# A helical minibinder and the tail of a PF05037 family protein

A phenylalanine closed the chain of the target, a PF05037 family protein, offering an aromatic ring at the tip of an acidic tail. This tail and a loop from earlier in the chain formed the site for a helical minibinder of 89 residues. All structures and binding outcomes described here were computed, and none was measured.

Target sequence: MFEIDYSQAKEFASITDGTYETFIEKAVQDATKNGADFINIHFRIRKDFQQEFQNNIIFHRIFAKKEDGKYPVEAIMNLAKQAGIPDGTKFKSLDDYLNQLLNKCLKITVKNETSEYNGNTYNNLNVKRIEKSDIPAMVNPVEEFKEDDLPF

Starting binder sequence: SLKAELIRRIAEAKAETTNKRMKAMASFMIKKVEKNSNENAMYVVHALHSVAMKKLKKMGTKEAEEMAEELERLRKKLVKAYHAYKASQ

In silico complex, binder last:
């Protein structure tokens, strides 16, 4: 029995292709064993309303470009825009940027895709789209709605 | 306000539908959105939609499927209105 080392958690392999409402639980700078820098993002699937795979984690990595060691500006700017960070916002550092992403709600589209490594085939859950949330975080407690409360 | 925009769109759907059950649901949604803060208005819309769709799936009748389609069309309009409102702020 062998485990795949491309992911941090095998327990999340059950997440199916689809679009999920999430929040950013973790956003940190990290590096591979070979020194490749990446941003390590955890999208937690929200449990404050009904959806499949509540409380599971979607993992996402943004790698720095090999040529100059800089992160793709398009990826960094799109993530901030989709997270609702206002245009013109200034950050002291990359860590400041990442910290301000924490708890931002995002709609994430994922797809299970196969890859090959060292002659083995692996199934990976890949982030295909990162979009503005359709459902903002609850600001104050809201009553729970039950099926029996419905007027039909 | 966002609440006002959402309530107007729900009221439009209520006026347009001939489905009594859909009219009752639209009135219920208006009541719940109005009771909640402007900041939570879109969350309330989604929460009500989610519970309603779950119940309609359990019912499984042709009438429930038709209502589910109407309710989904309304949800999509409200999501569009929400994003348009945010862009104008």
């Amino acid at each position: 029995m062998f485990e795949i080392d491309y992911s941090q958690a095998k327990e999340f392999a059950s997440i199916t292709d689809g679009t999920y409402e999430t929040f950013i639980e973790k956003a940190v700078q990290d590096a591979t064993k070979n020194g490749a820098d990446f941003i390590n993002i955890h999208f937690r699937i929200r449990k404050d309303f009904q959806q499949e795979f509540q409380n599971n984690i979607i993992f996402h990595r943004i790698f720095a470009k090999k040529e100059d060691g800089k992160y793709p500006v398009e990826a960094i700017m799109n993530l901030a825009k989709q997270a609702g960070i206002p245009d013109g916002t200034k950050f002291k550092s990359l860590d400041d940027y990442l910290n301000q992403l924490l708890n931002k709600c995002l709609k994430i589209t994922v797809k299970n895709e196969t890859s090959e490594y060292n002659g083995n085939t692996y199934n990976n859950l890949n982030v295909k789209r990162i979009e503005k949330s359709d459902i903002p975080a609850m600001v104050n407690p809201v009553e729970e709605f039950k099926e029996d409360d419905l007027p039909f | 306000s966002l609440k006002a925009e959402l309530i107007r769109r729900i009221a439009e759907a209520k006026a347009e539908t001939t489905n009594k059950r859909m009219k009752a649901m639209a009135s219920f949604m208006i009541k719940k959105v109005e009771k909640n803060s402007n900041e939570n208005a879109m969350y309330v819309v989604h929460a009500l939609h989610s519970v309603a769709m779950k119940k309609l799936k359990k019912m499984g009748t042709k009438e429930a499927e038709e209502m589910a389609e109407e309710l989904e069309r309304l949800r999509k309009k409200l999501v569009k209105a929400y994003h348009a409102y945010k862009a104008s702020q």

In the starting model, the target's terminal Phe152 lay among side chains from binder helices 2, 3 and 4. Helix 3 followed much of the tail, while helix 4 met target Asp134 and Pro136. Each candidate carried one binder mutation and was compared with its parent, the best design up to that point.

## 1. p.Met59Asp

With p.Met59Asp installed, the candidate was predicted to be an equivalent binder, and the parent was retained. Met59, in helix 3, had rested against target Phe152, whereas aspartate made no lasting contact. The methionine seemed dispensable, perhaps because several other binder residues surrounded the same ring.

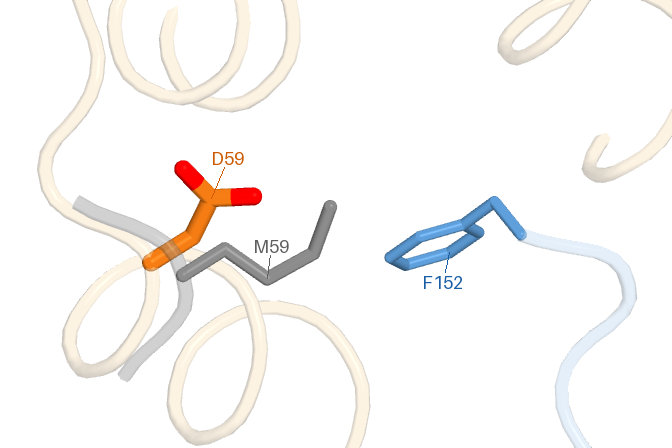
Binder p.Met59Asp beside target Phe152, with the old side chain in gray, the new one in orange and the target in blue. These views use one predicted model apiece and draw its polar contacts as dashes; the discussion ignores those that don't recur across predictions.

## 2. p.Leu48Ala

Introduced into helix 3, p.Leu48Ala left the predicted affinity essentially conserved and was not adopted. Alanine still touched target Phe145, as leucine had. Binder Phe28 and Ala52 gained contact with target Leu150, while the salt bridge to target Glu143 and some contacts with target Glu147 disappeared. These changes may have offset one another.

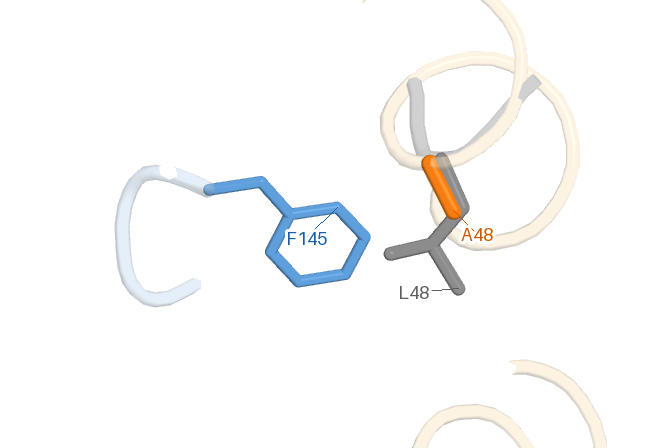
Binder p.Leu48Ala beside target Phe145.

## 3. p.Tyr82Phe

With p.Tyr82Phe, modelled binding came out about equal to the parent's, and tyrosine stayed. Either ring at this helix 4 position lay against target Pro136, suggesting that the hydroxyl contributed little.

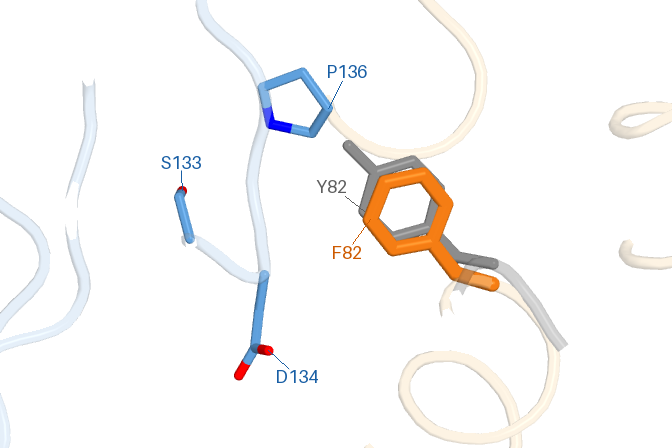
Binder p.Tyr82Phe with target Ser133, Asp134 and Pro136.

## 4. p.Ala47Lys

With p.Ala47Lys installed, the candidate was predicted to be a superior binder and became the parent. Ala47, in helix 3, had contacted only target Phe145. Lysine kept that contact and added a salt bridge to target Glu144 and a hydrogen bond to the backbone of target Asp48. Its length and charge probably helped by linking the acidic tail to the neighboring loop. Binder Phe28 and Val44 also gained packing against target Leu150 and Val142, respectively.

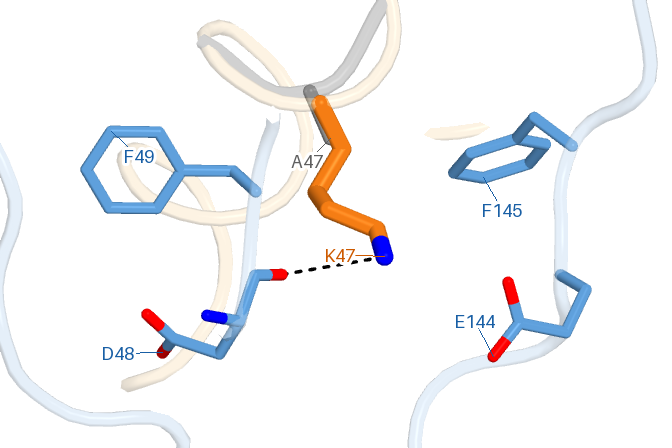
Binder p.Ala47Lys with target Asp48, Phe49, Glu144 and Phe145.

## 5. p.Lys32Arg

Introduced into helix 2, p.Lys32Arg gave a computed affinity that was roughly unchanged, so lysine remained. Both residues paired with target Glu143 and leaned on target Phe145, although only lysine also packed against the glutamate. Either positive group appeared to serve.

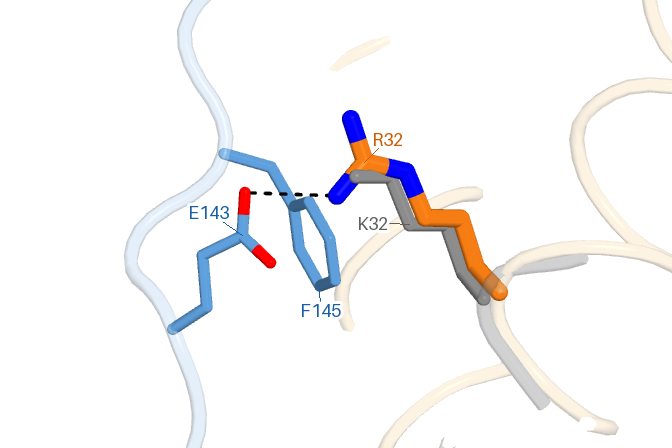
Binder p.Lys32Arg with target Glu143 and Phe145.

## 6. p.Asn36Phe

With p.Asn36Phe, predicted binding came out far weaker than for the parent, and the mutation was discarded. Asn36, in a binder loop, had only grazed target Val142. Phenylalanine reached target Glu143 and Phe145, but binder Asn40 lost its hydrogen bond to the backbone of target Asn140, and binder Val44 and His46 lost packing against target Val142 and Asp134. The bulky ring may have displaced the tail from helix 3.

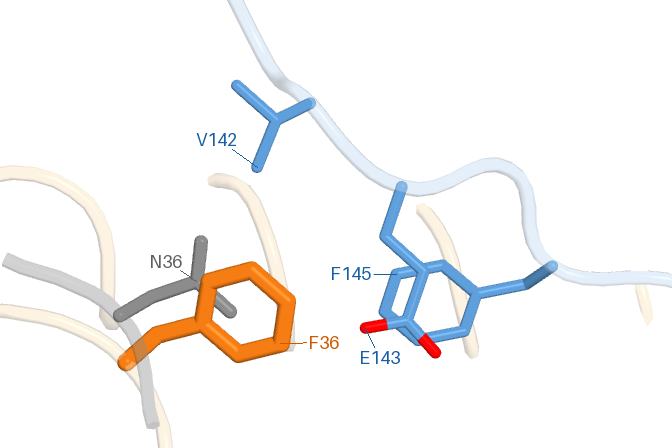
Binder p.Asn36Phe with target Val142, Glu143 and Phe145.

## 7. p.Tyr82Met

With p.Tyr82Met installed, the candidate was modelled as an inferior binder and was set aside. Methionine touched target Asp134 and Pro136, just as tyrosine did in this parent, so the contacts alone did not explain the loss. A flat ring may fit against proline better than a flexible chain does.

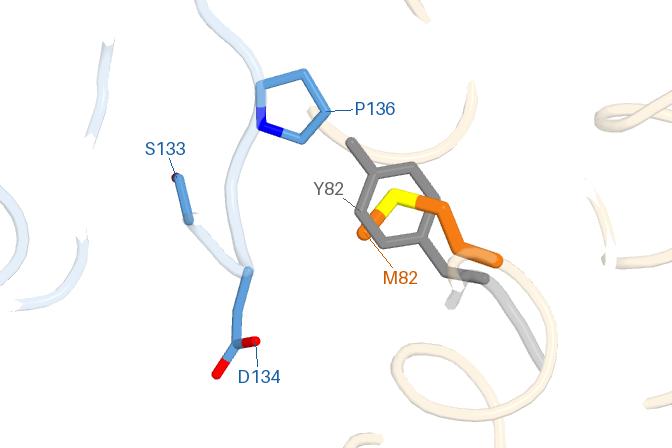
Binder p.Tyr82Met with target Ser133, Asp134 and Pro136.

## 8. p.His46Gly

Introduced into helix 3, p.His46Gly improved the predicted affinity and was carried forward. Histidine had lain against target Asp134 and Ile135, whereas glycine scarcely reached the isoleucine. Elsewhere, binder Arg75 formed a salt bridge with target Asp134, and binder Ser50 and Lys54 met target Phe49 and Gln50, although binder Val51 lost target Lys146. Since glycine usually destabilizes a helix, the benefit plausibly came from giving the target room to settle differently.

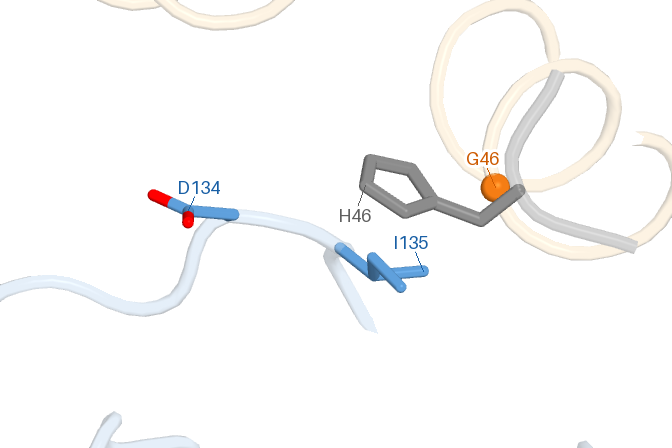
Binder p.His46Gly with target Asp134 and Ile135.

## 9. p.Lys86Glu

With p.Lys86Glu, computed binding came out level with that of the parent, which was kept. Neither residue at this helix 4 position engaged the target steadily, consistent with a tolerated charge reversal. Nearby, binder His83 exchanged its hydrogen bond to target Asp134 for one to the backbone of target Ser133, and also touched target Lys132.

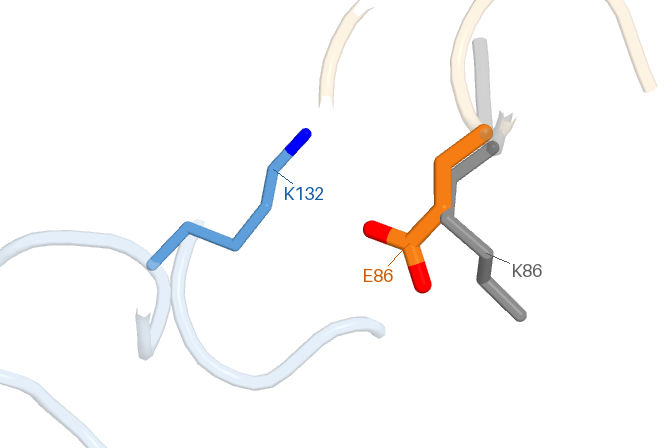
Binder p.Lys86Glu with target Lys132.

## 10. p.Val79Lys

With p.Val79Lys installed, the candidate was predicted to be a greatly inferior binder and was dropped. Val79, in helix 4, had packed against target Asp134. Lysine kept this contact and formed a salt bridge there, but also approached the positive charge of target Lys107. Binder Arg75 lost its own bridge to the aspartate, and binder Phe28 lost target Leu150. The mutation apparently traded one ion pair for another at the cost of repulsion.

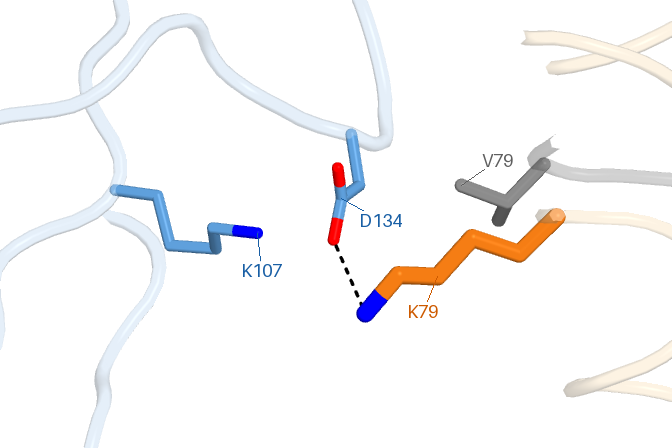
Binder p.Val79Lys with target Lys107 and Asp134.

## 11. p.Tyr82Met

Introduced into the parent that now carried Gly46, p.Tyr82Met severely compromised the predicted affinity and was not kept. Tyrosine had contacted target Pro136. Methionine contacted both that residue and target Asp134, and binder Val51 regained target Lys146. These additions did not account for the decline, which again suggested a preference for a ring.

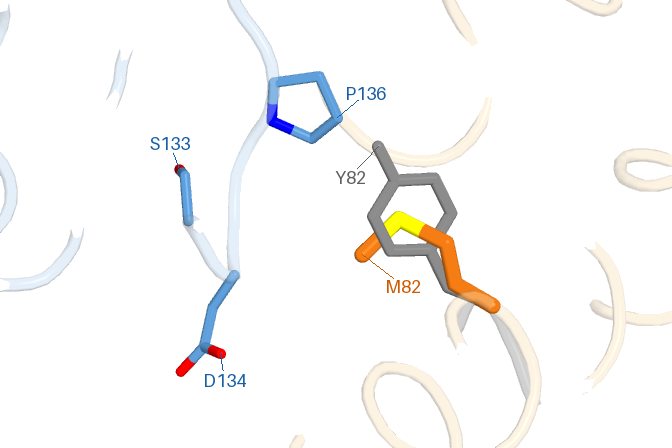
Binder p.Tyr82Met with target Ser133, Asp134 and Pro136.

## 12. p.Val51Leu

With p.Val51Leu, modelled binding came out stronger, and the candidate replaced its parent. Valine, in helix 3, had touched target Phe145, Glu147 and Leu150. Leucine held these and extended to target Gln50 and Lys146, probably filling the space between tail and loop more fully. Among other shifts, binder Lys47 packed against target Glu144, binder Lys54 left target Glu147 and hydrogen-bonded to target Gln50, and binder Ser50 lost target Phe49.

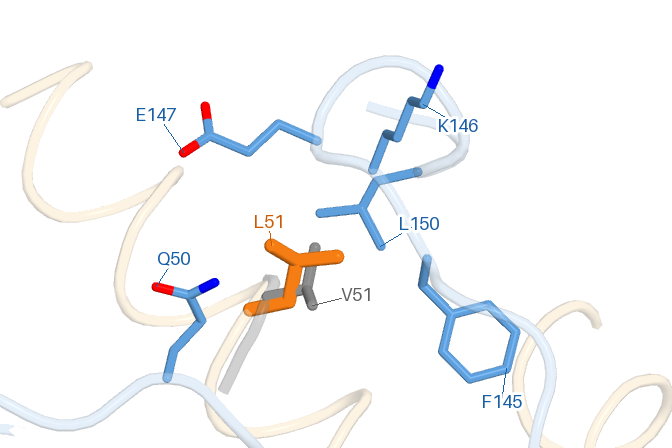
Binder p.Val51Leu with target Gln50, Phe145, Lys146, Glu147 and Leu150.

## 13. p.Leu51Ala

With p.Leu51Ala installed, the candidate was predicted to be an inferior binder, so leucine stayed. Of leucine's partners, alanine reached only target Phe145. Binder Lys32 also lost its hold on target Glu143 and Phe145, and binder Lys47 its packing against target Glu144. Together with the valine result, this implied that the position rewarded nonpolar reach.

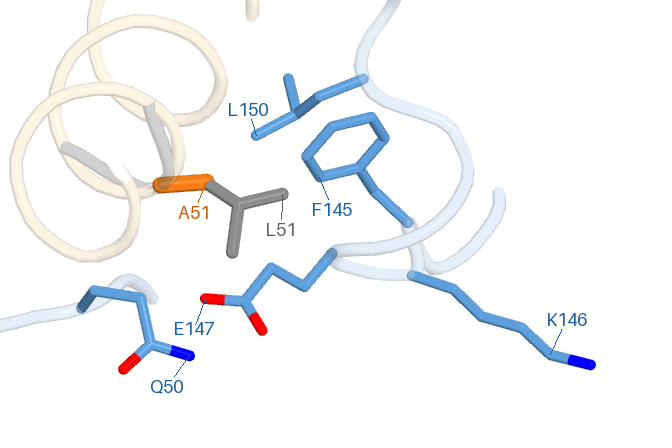
Binder p.Leu51Ala with target Gln50, Phe145, Lys146, Glu147 and Leu150.

## 14. p.Tyr82Arg

Introduced into helix 4, p.Tyr82Arg gave a sharply reduced computed affinity and was rejected. Tyrosine had rested on target Asp134 and Pro136. The arginine variant could not be placed reliably on the target, so no contacts could be interpreted, although the result agreed with an aromatic preference.

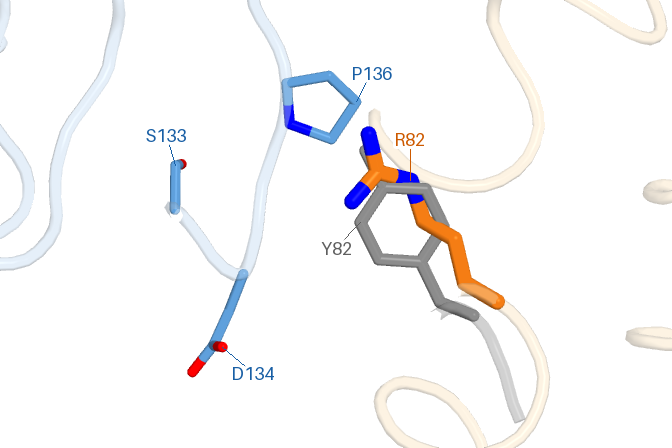
Binder p.Tyr82Arg with target Ser133, Asp134 and Pro136.

## 15. p.Arg75Phe

With p.Arg75Phe, predicted binding came out stronger than for the parent, and the mutation was adopted. This helix 4 position gave up its salt bridge to target Asp134 and instead packed against target Ile135. Covering that nonpolar side chain was probably worth more than an ion pair competing with water.

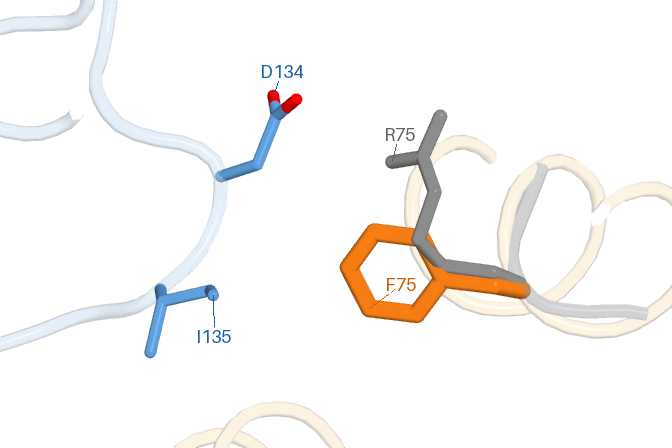
Binder p.Arg75Phe with target Asp134 and Ile135.

## 16. p.Phe75Ser

With p.Phe75Ser installed, the candidate was modelled as an inferior binder, and phenylalanine was retained. The small, polar serine lost target Ile135 and found no steady partner. This suggested that the ring itself had contributed, beyond any effect of removing arginine.

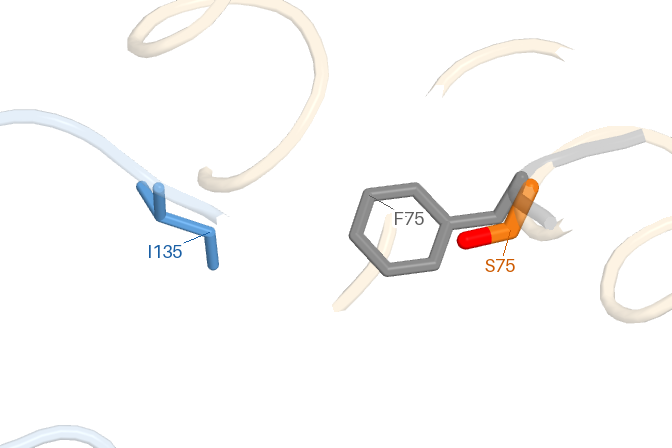
Binder p.Phe75Ser beside target Ile135.

## The resulting design and the preferences of the site

The best design combined p.His46Gly/p.Ala47Lys/p.Val51Leu/p.Arg75Phe. It was predicted to bind far better than the starting binder, and its interface was modelled with confidence.

Final binder sequence: SLKAELIRRIAEAKAETTNKRMKAMASFMIKKVEKNSNENAMYVVGKLHSLAMKKLKKMGTKEAEEMAEELERLFKKLVKAYHAYKASQ

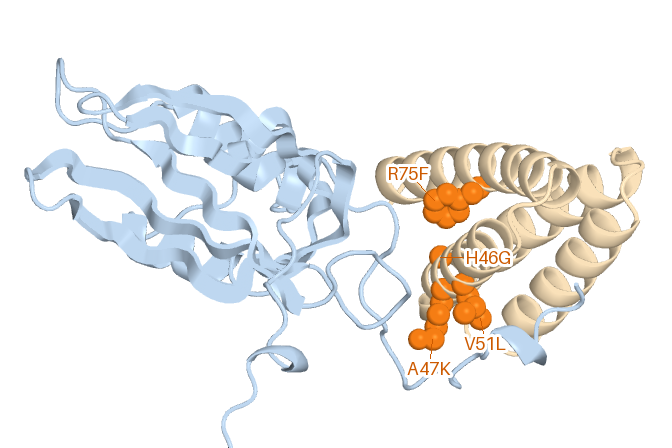
The final complex, with the target in pale blue, the binder in pale orange and the side chains that differ from the start as orange spheres.

The predictions favored a binder that held the target's tail and adjacent loop together. On helix 3, this meant a long, positive side chain at position 47, leucine rather than a smaller residue at 51, and glycine over histidine at 46. On helix 4, they favored aromatic rings at 75 and 82, facing target Ile135 and Pro136. Binder Met25, Phe28, Asn40, Tyr43 and Lys55 supplied further packing or backbone hydrogen bonds, although their importance was not tested by mutation. Binder position 32 accepted lysine or arginine, and positions 48, 59 and 86 tolerated the replacements tried.

The predictions disfavored a bulky ring at binder loop position 36, a positive charge at 79 near target Lys107, small side chains at 51 or 75, and loss of the ring at 82.